# Varying a minibinder against a UspA domain

The surface we are concerned with is a beta strand, parts of two helices and the nearby loops of a UspA domain-containing protein from Actinomycetes. An 85-residue minibinder was modelled over that patch. Plausible as they may look, all the structures and binding effects here were computed, never measured.

The target: MGSPPEEHGPIVVGVDGSESSKEALRWAVRQAELTGSAVHAVIAWEYPPLYGSIGWLDAPQELGGDMKAWAGQALDGAIREVVKAGEASRVKATVAYGTASAVLLDAARGASLLVVGSRGHGGFTGVLLGSVSQHCTQYAPCPVVVVRGTDR

The starting binder: MKNNLVREGIKPIPGADEDKFDKGIFELFFEAEGKRVTALAYPSDDGKRLIVDVEVDGEIWRFIFRLEGVSIEDPIREIREAIAQ

The two are predicted to dock like this:
Amino acid sequence: MGSPPEEHGPIVVGVDGSESSKEALRWAVRQAELTGSAVHAVIAWEYPPLYGSIGWLDAPQELGGDMKAWAGQALDGAIREVVKAGEASRVKATVAYGTASAVLLDAARGASLLVVGSRGHGGFTGVLLGSVSQHCTQYAPCPVVVVRGTDR
Amino acid sequence: MKNNLVREGIKPIPGADEDKFDKGIFELFFEAEGKRVTALAYPSDDGKRLIVDVEVDGEIWRFIFRLEGVSIEDPIREIREAIAQ
């Protein structure tokens, strides 16, 4: 018995299209090669705040489909940029509805590792950890790696 | 106790030389013995080793691994074992 059973799950990585999240994806793929783990690349999407303020209307089905599709395209683009073509099949791409924190923490259930970038879209310039990454380090049910976004 | 200061004064990582915490390539967060463990991982000066600095009981412990071929499971396991004694 090599490692604890709960550490045999996939490596989950959060992607939002930022350079920081692409560095996190790159790191996660390299890590997965070492452990033989699957990689689950996850992007969250949600309706714009205006629809939330309407209160009594569900967001139109068409808008949700467009936002999901854009998230999927961003995720696929990041995978193509970062992962060699022969290794792309080892990366499972997931587009999930919800806030980034909720989606990532839910995906981390059963994961051996959660990998995030130090900053994401929508964070303020000058913050080392984005609010999503900071929340994940506090509440994730598995070890968290925060990949720093320096040049290689 | 140098790594205590890294937690308090973290600044954005620019393209210029800032200070030694900017040499880290990732931070690691996990639980061991009911404690939240924080570690900073960075390459050695010759680029062949991965140095992982961890605060344990008010002291900084240094774990050294080959940069190539080490998975994060190994540092996590070794640090957990060290904390458990």

The binder's first strand lay along the target's strand, with its Ile25, Glu27 and Phe29 making backbone hydrogen bonds to target Arg148, Val146 and Val144, respectively. Its second helix brought in Ile72 and Ile76. Each mutant was made from the running best, initially this design, and compared with it.

## Lysine 11 to glutamine and phenylalanine 29 to glutamine

This mutant was expected to bind more weakly than the running best. Binder Lys11 had no steady contact, whereas Phe29 had rested against target Thr137 and Val146. The mutant could not be placed reliably. Losing the ring may explain that, although the two mutations were not separated.

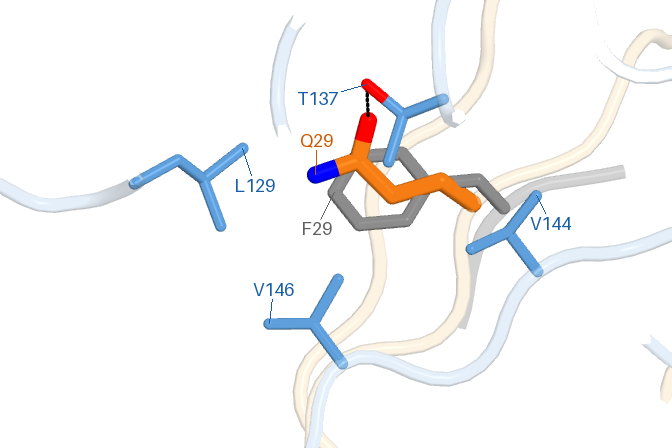
Binder phenylalanine 29 to glutamine, with the old side chain gray, the new one orange, and target Leu129, Thr137, Val144 and Val146 blue. Throughout, dashed lines are the polar contacts of just the one model drawn; a bond that most other predictions lack is treated as absent in the text.

## Leucine 28 to tyrosine and phenylalanine 29 to valine

With these mutations, the binder was predicted to engage the target less readily. Its Leu28 had only grazed target Val144 and Val145. Tyrosine added bulk there while valine shortened the reach toward target Thr137 and Val146, and either could be why the pose became uncertain.

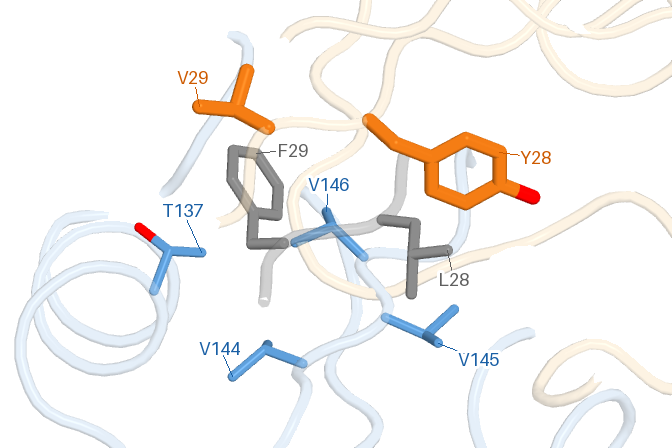
Binder leucine 28 to tyrosine and phenylalanine 29 to valine, overlaid on the earlier pose beside target Thr137, Val144, Val145 and Val146.

## Isoleucine 72 to threonine

The sequence containing this mutation bound more loosely in the prediction. Binder Ile72 had nestled against target Trp27, Gln31 and Leu113, with its backbone hydrogen-bonded to Gln31. No dependable pose remained, perhaps because the smaller, more polar threonine fitted that largely hydrophobic patch poorly.

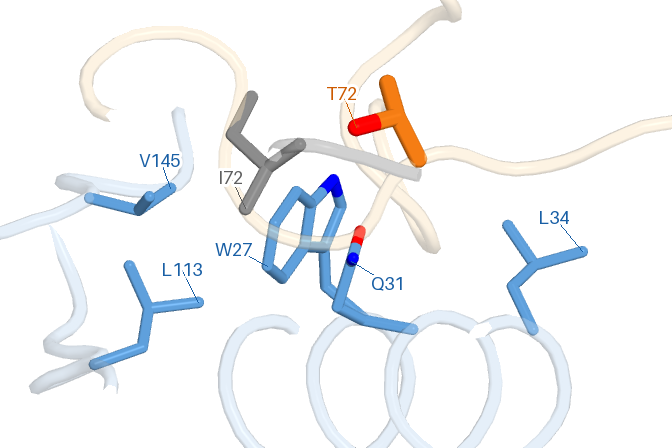
Binder isoleucine 72 to threonine, overlaid near target Trp27, Gln31 and Leu113.

## Isoleucine 10 to valine and isoleucine 76 to tyrosine

Weaker binding was predicted for this pair. Binder Ile10 had no lasting target contact, but Ile76 had leaned on target Pro143. The mutant's placement was unclear. A large ring may be awkward beside that proline, though the loop mutation could also have mattered.

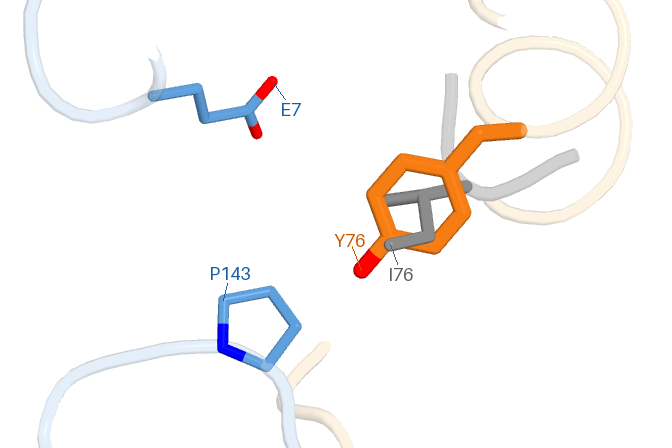
Binder isoleucine 76 to tyrosine, overlaid near target Glu7 and Pro143.

## Isoleucine 76 to lysine

Given lysine here, the modelled binder bound less readily. A charged side chain replaced the hydrophobic partner of target Pro143, plausibly a poor match for its nonpolar ring, and no clear pose emerged.

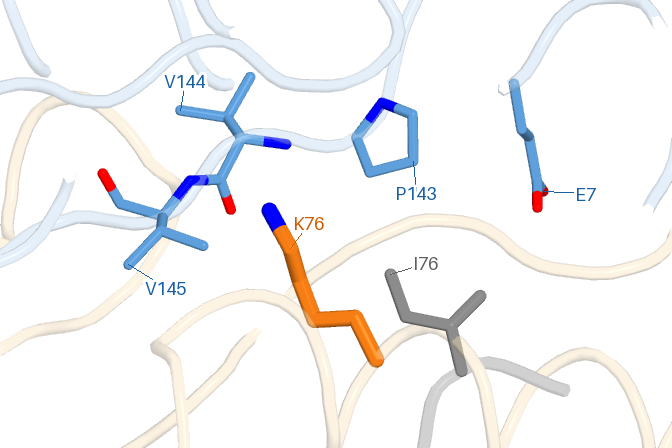
Binder isoleucine 76 to lysine, overlaid near target Glu7, Pro143 and Val145.

## Isoleucine 72 to leucine

The leucine sequence was computed to hold the target more loosely. Its position against target Trp27, Gln31 and Leu113 could no longer be trusted. Leucine kept the size and hydrophobicity but moved the branch point, so shape may matter here.

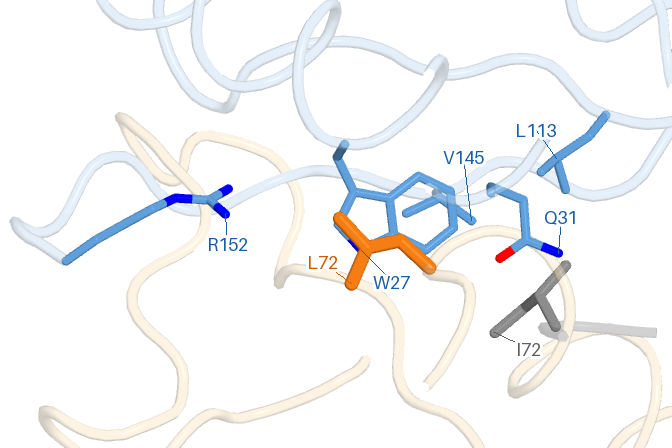
Binder isoleucine 72 to leucine, overlaid near target Trp27, Gln31 and Leu113.

## Glutamate 27 to arginine and phenylalanine 29 to histidine

This mutant was expected to show weaker binding than the running best. Binder Glu27 had formed a salt bridge with target Arg148. Arginine would put like charges together, while histidine would offer target Val146 a more polar ring. Either might account for the lack of a settled pose.

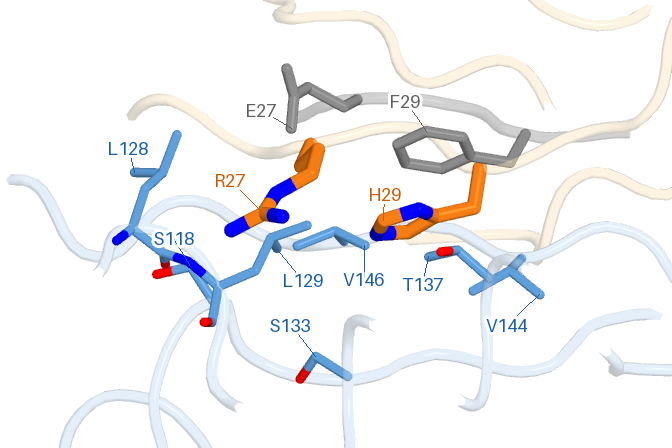
Binder glutamate 27 to arginine and phenylalanine 29 to histidine, overlaid near target Leu129, Thr137 and Val146.

## Glutamate 68 to lysine

After this charge reversal, the binder was predicted to bind less readily. Its Glu68 sat in a loop without a steady target partner, so the contacts did not explain why the pose became unreliable.

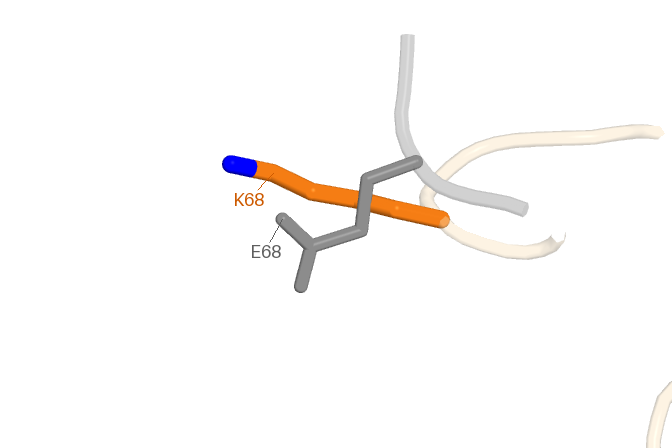
Binder glutamate 68 to lysine, overlaid on the earlier pose, with no target residue close enough to draw.

## Alanine 84 to serine

The sequence carrying serine bound more loosely in the model. Binder Ala84, in the second helix, had no regular contact, yet once more the placement became doubtful. That suggests a start so marginal that even remote changes unsettled it, and we should hold the explanations so far lightly.

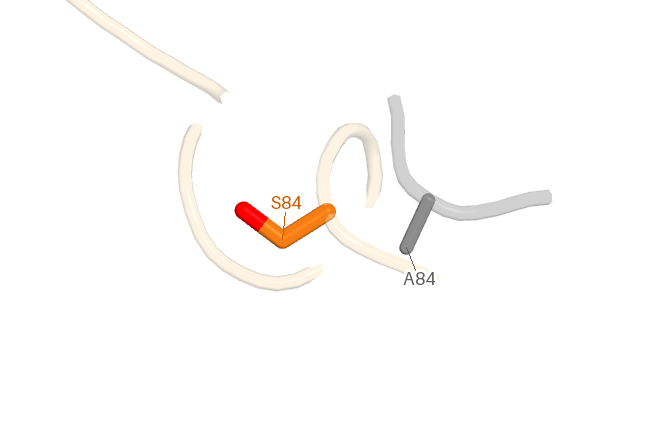
Binder alanine 84 to serine, overlaid on the earlier pose, with no target residue in range.

## Phenylalanine 26 to glutamate and isoleucine 76 to methionine

The prediction for this mutant was weaker binding. Binder Phe26 had lain against target Trp27 and Val145, and Ile76 against target Pro143. No convincing pose survived. Burying a charge in place of the ring would probably be costly, but methionine may have contributed.

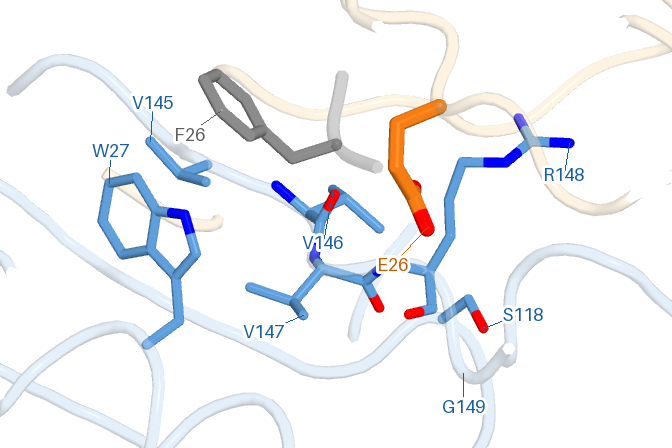
Binder phenylalanine 26 to glutamate, overlaid near target Trp27 and Val145.

## Lysine 11 to arginine and arginine 36 to tyrosine

So mutated, the binder was computed to engage less readily. Its Lys11 had no stable contact, while Arg36, on the second strand, had hydrogen-bonded to the backbone of target Thr137. Tyrosine may not reproduce that bond, but the pose was too uncertain to tell. The start remained the running best.

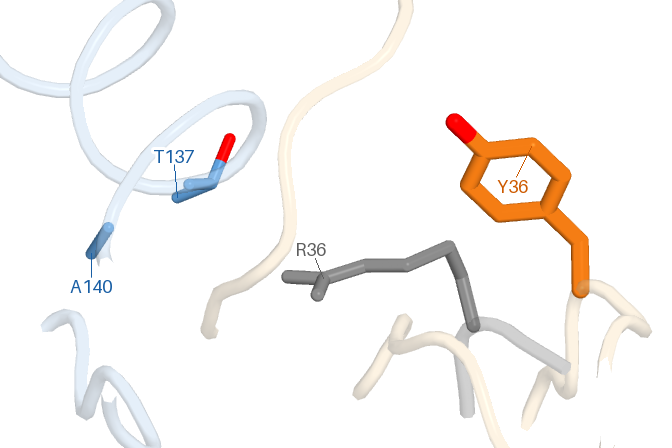
Binder arginine 36 to tyrosine, overlaid near target Thr137 and Ala140.

## Serine 71 to threonine

The sequence containing this mutation was predicted to bind far more tightly. Binder Ser71, in the loop before the second helix, had merely brushed target Gln31, Leu34 and Thr35. Threonine settled against Leu34 and Thr35, the pose shifted, and binder Ile72 gained contact with target Val145.

Why might one methyl group do so much? It probably supplied nonpolar surface where serine fell short, and the branched side chain may also have steadied the loop. This mutant became the running best.

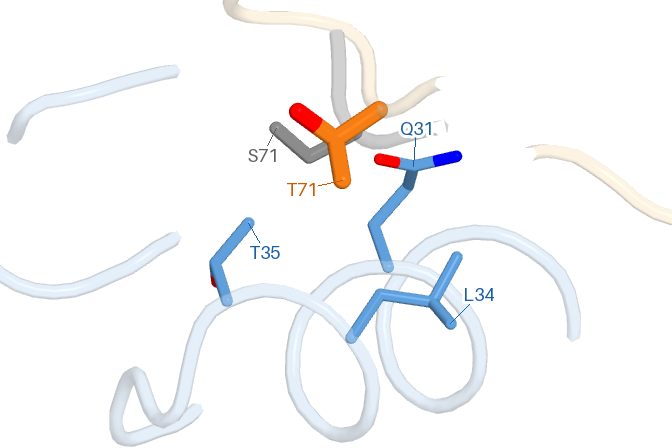
Binder serine 71 to threonine, beside target Gln31, Leu34 and Thr35.

## Proline 75 to isoleucine

This mutant was expected to show stronger binding than the running best. Neither residue touched the target consistently, so the contacts offered no explanation. Proline lacks the backbone hydrogen that helices use for bonding, and replacing it may have helped the binder's second helix. Ile75 was carried forward with Thr71.

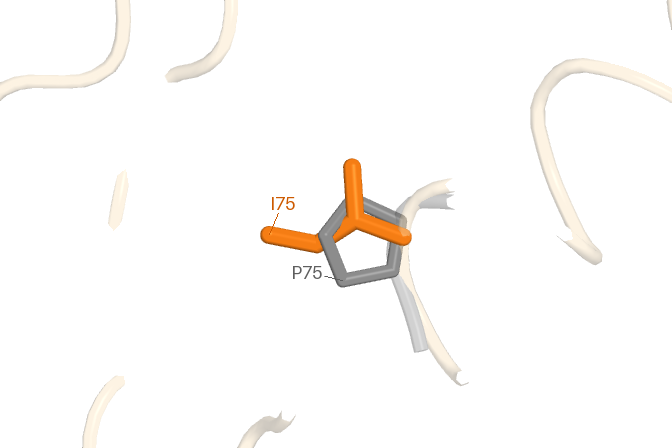
Binder proline 75 to isoleucine, with no target residue near enough to show.

## Isoleucine 72 to leucine and glutamate 73 to lysine

With this pair, the modelled binder bound far less readily. Its Ile72 had been seated against target Trp27, Gln31, Leu113 and Val145, while Glu73 skimmed target Thr35. The mutant had no reliable placement. Leucine alone had already fared worse, making it a reasonable suspect, though the charge reversal could have added to the loss.

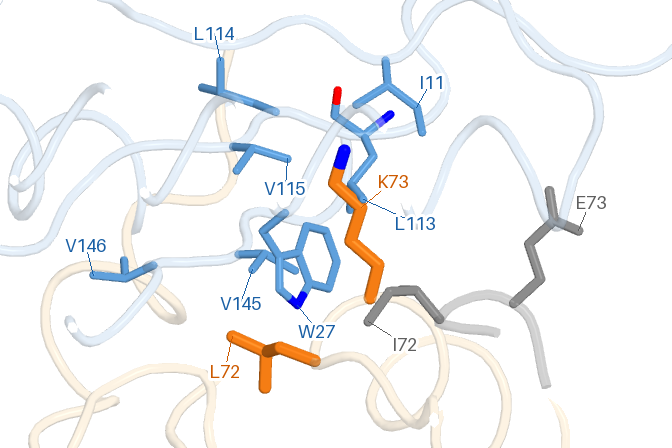
Binder isoleucine 72 to leucine and glutamate 73 to lysine, overlaid near target Trp27, Leu113 and Val145.

## Phenylalanine 29 to tryptophan

The tryptophan sequence bound more loosely in the prediction. The new residue kept the backbone bond to target Val144 and the contact with Thr137, but lost the packing against Val146. Elsewhere, binder Phe21 gained a backbone hydrogen bond to target Arg148. The larger ring seemingly fitted less well, and the extra bond did not make up for it.

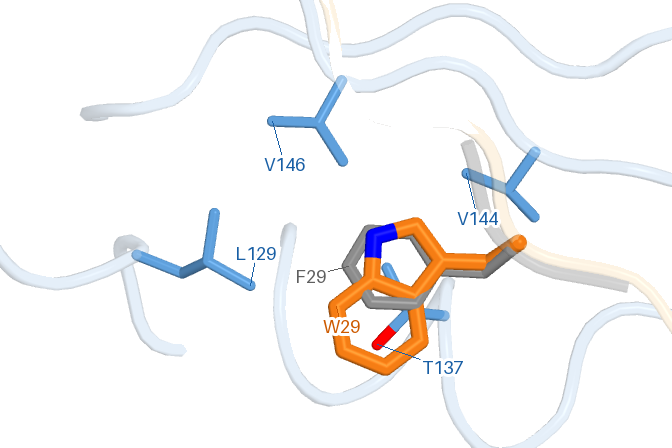
Binder phenylalanine 29 to tryptophan, beside target Leu129, Thr137, Val144 and Val146.

## Phenylalanine 26 to tyrosine

Far weaker binding was predicted for this mutant. Just a hydroxyl was added to the binder ring that had met target Trp27 and Val145, yet no trustworthy pose remained. The site may lack either room or a hydrogen-bonding partner for a polar group, which would also fit the earlier glutamate result.

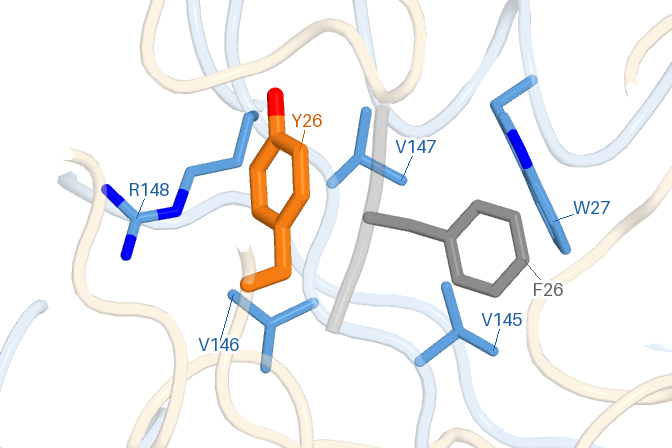
Binder phenylalanine 26 to tyrosine, overlaid near target Trp27, Val145 and Val147.

## Isoleucine 25 to glutamine and phenylalanine 26 to tyrosine

Carrying both mutations, the binder was expected to bind far less readily. This time it adopted a shifted pose. Its Gln25 kept the backbone bond to target Arg148 and also lay against that residue, while Tyr26 still met target Trp27 and Val145. The contacts alone did not explain the loss, but tyrosine's result by itself pointed to the hydroxyl.

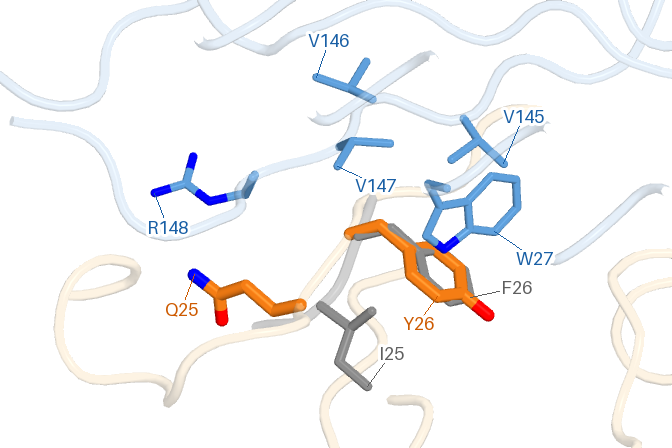
Binder isoleucine 25 to glutamine and phenylalanine 26 to tyrosine, beside target Trp27, Val145 and Arg148.

## Glutamate 27 to tyrosine and phenylalanine 29 to tyrosine

The sequence with both tyrosines was computed to bind more loosely. Binder Tyr27 kept the backbone bond to target Val146 and pressed against Val127, Val146 and Arg148, but the salt bridge was gone. Binder Tyr29 retained phenylalanine's contacts. The new packing may have been worth less than the charge pair, or the hydroxyl at position 29 may have carried its own cost.

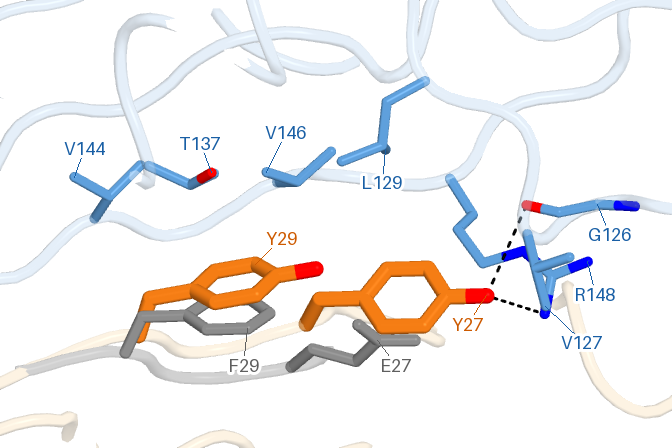
Binder glutamate 27 to tyrosine and phenylalanine 29 to tyrosine, beside target Val127, Thr137, Val146 and Arg148.

## Glycine 24 to isoleucine and valine 70 to threonine

This mutant was predicted to bind more strongly than the running best. Binder Gly24 had scarcely reached target Arg148, whereas isoleucine rested against it, and binder Ile25 gained a backbone hydrogen bond with target Gly149. Binder Val70 had grazed target Leu34, and threonine lightly touched both Gln31 and Leu34. The added packing and longer strand pairing offered a plausible reason, but neither mutation was tried alone. Both were kept.

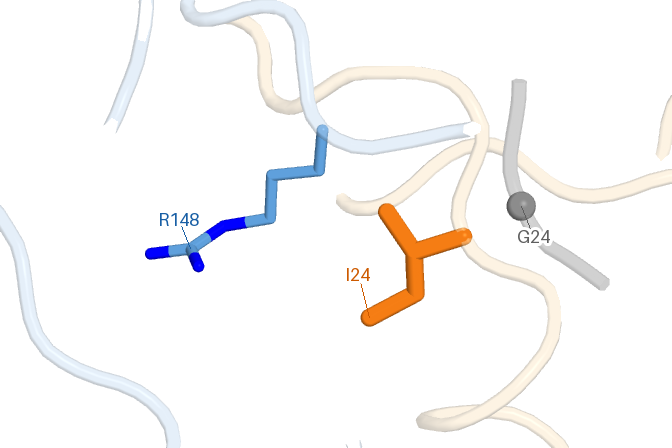
Binder glycine 24 to isoleucine, beside target Arg148.

## The mutations carried forward

The best design overall combined glycine 24 to isoleucine, valine 70 to threonine, serine 71 to threonine and proline 75 to isoleucine. Its interface was modelled with confidence, and its predicted binding ranked far above that of the start.

Its sequence: MKNNLVREGIKPIPGADEDKFDKIIFELFFEAEGKRVTALAYPSDDGKRLIVDVEVDGEIWRFIFRLEGTTIEDIIREIREAIAQ

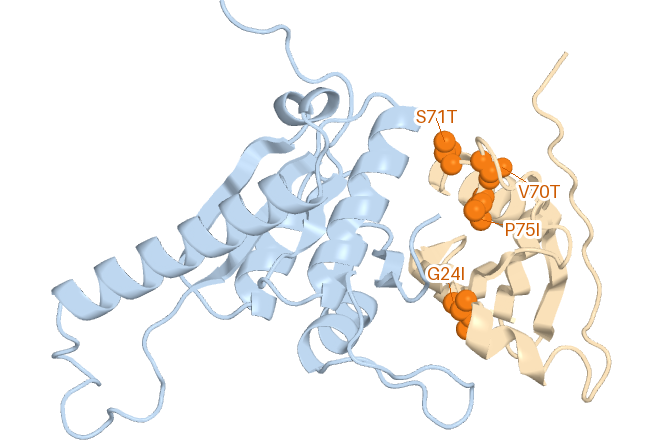
The whole final complex, with the target pale blue, the binder pale orange, and side chains that differ from the start as orange spheres.

So what did this target want? The predictions favored a binder strand paired through its backbone with target Val144, Val146, Arg148 and Gly149. Along it they favored phenylalanine at 26, against target Trp27 and Val145, and at 29, against target Thr137 and Val146, with glutamate at 27 meeting the charge of target Arg148. The best design also laid Ile24 against that arginine, covered target Pro143 with hydrophobic Phe30 and Ile76, and reached the backbone of target Thr137 with Arg36.

Around the binder's second helix, the predictions favored threonine at 71 against target Leu34 and Thr35, isoleucine at 72 among target Trp27, Gln31, Leu113 and Val145, and isoleucine over proline at 75.

The clearest things to avoid, each tested alone, were a hydroxyl on the ring at 26 and tryptophan at 29. Threonine or leucine at 72 and lysine at 76 also lost ground alone, though from an apparently fragile start, and giving up the salt bridge at 27 was disfavored only alongside other mutations. On the whole, the predictions favored keeping the shapes of the central hydrophobic side chains and adding modest packing at the edges.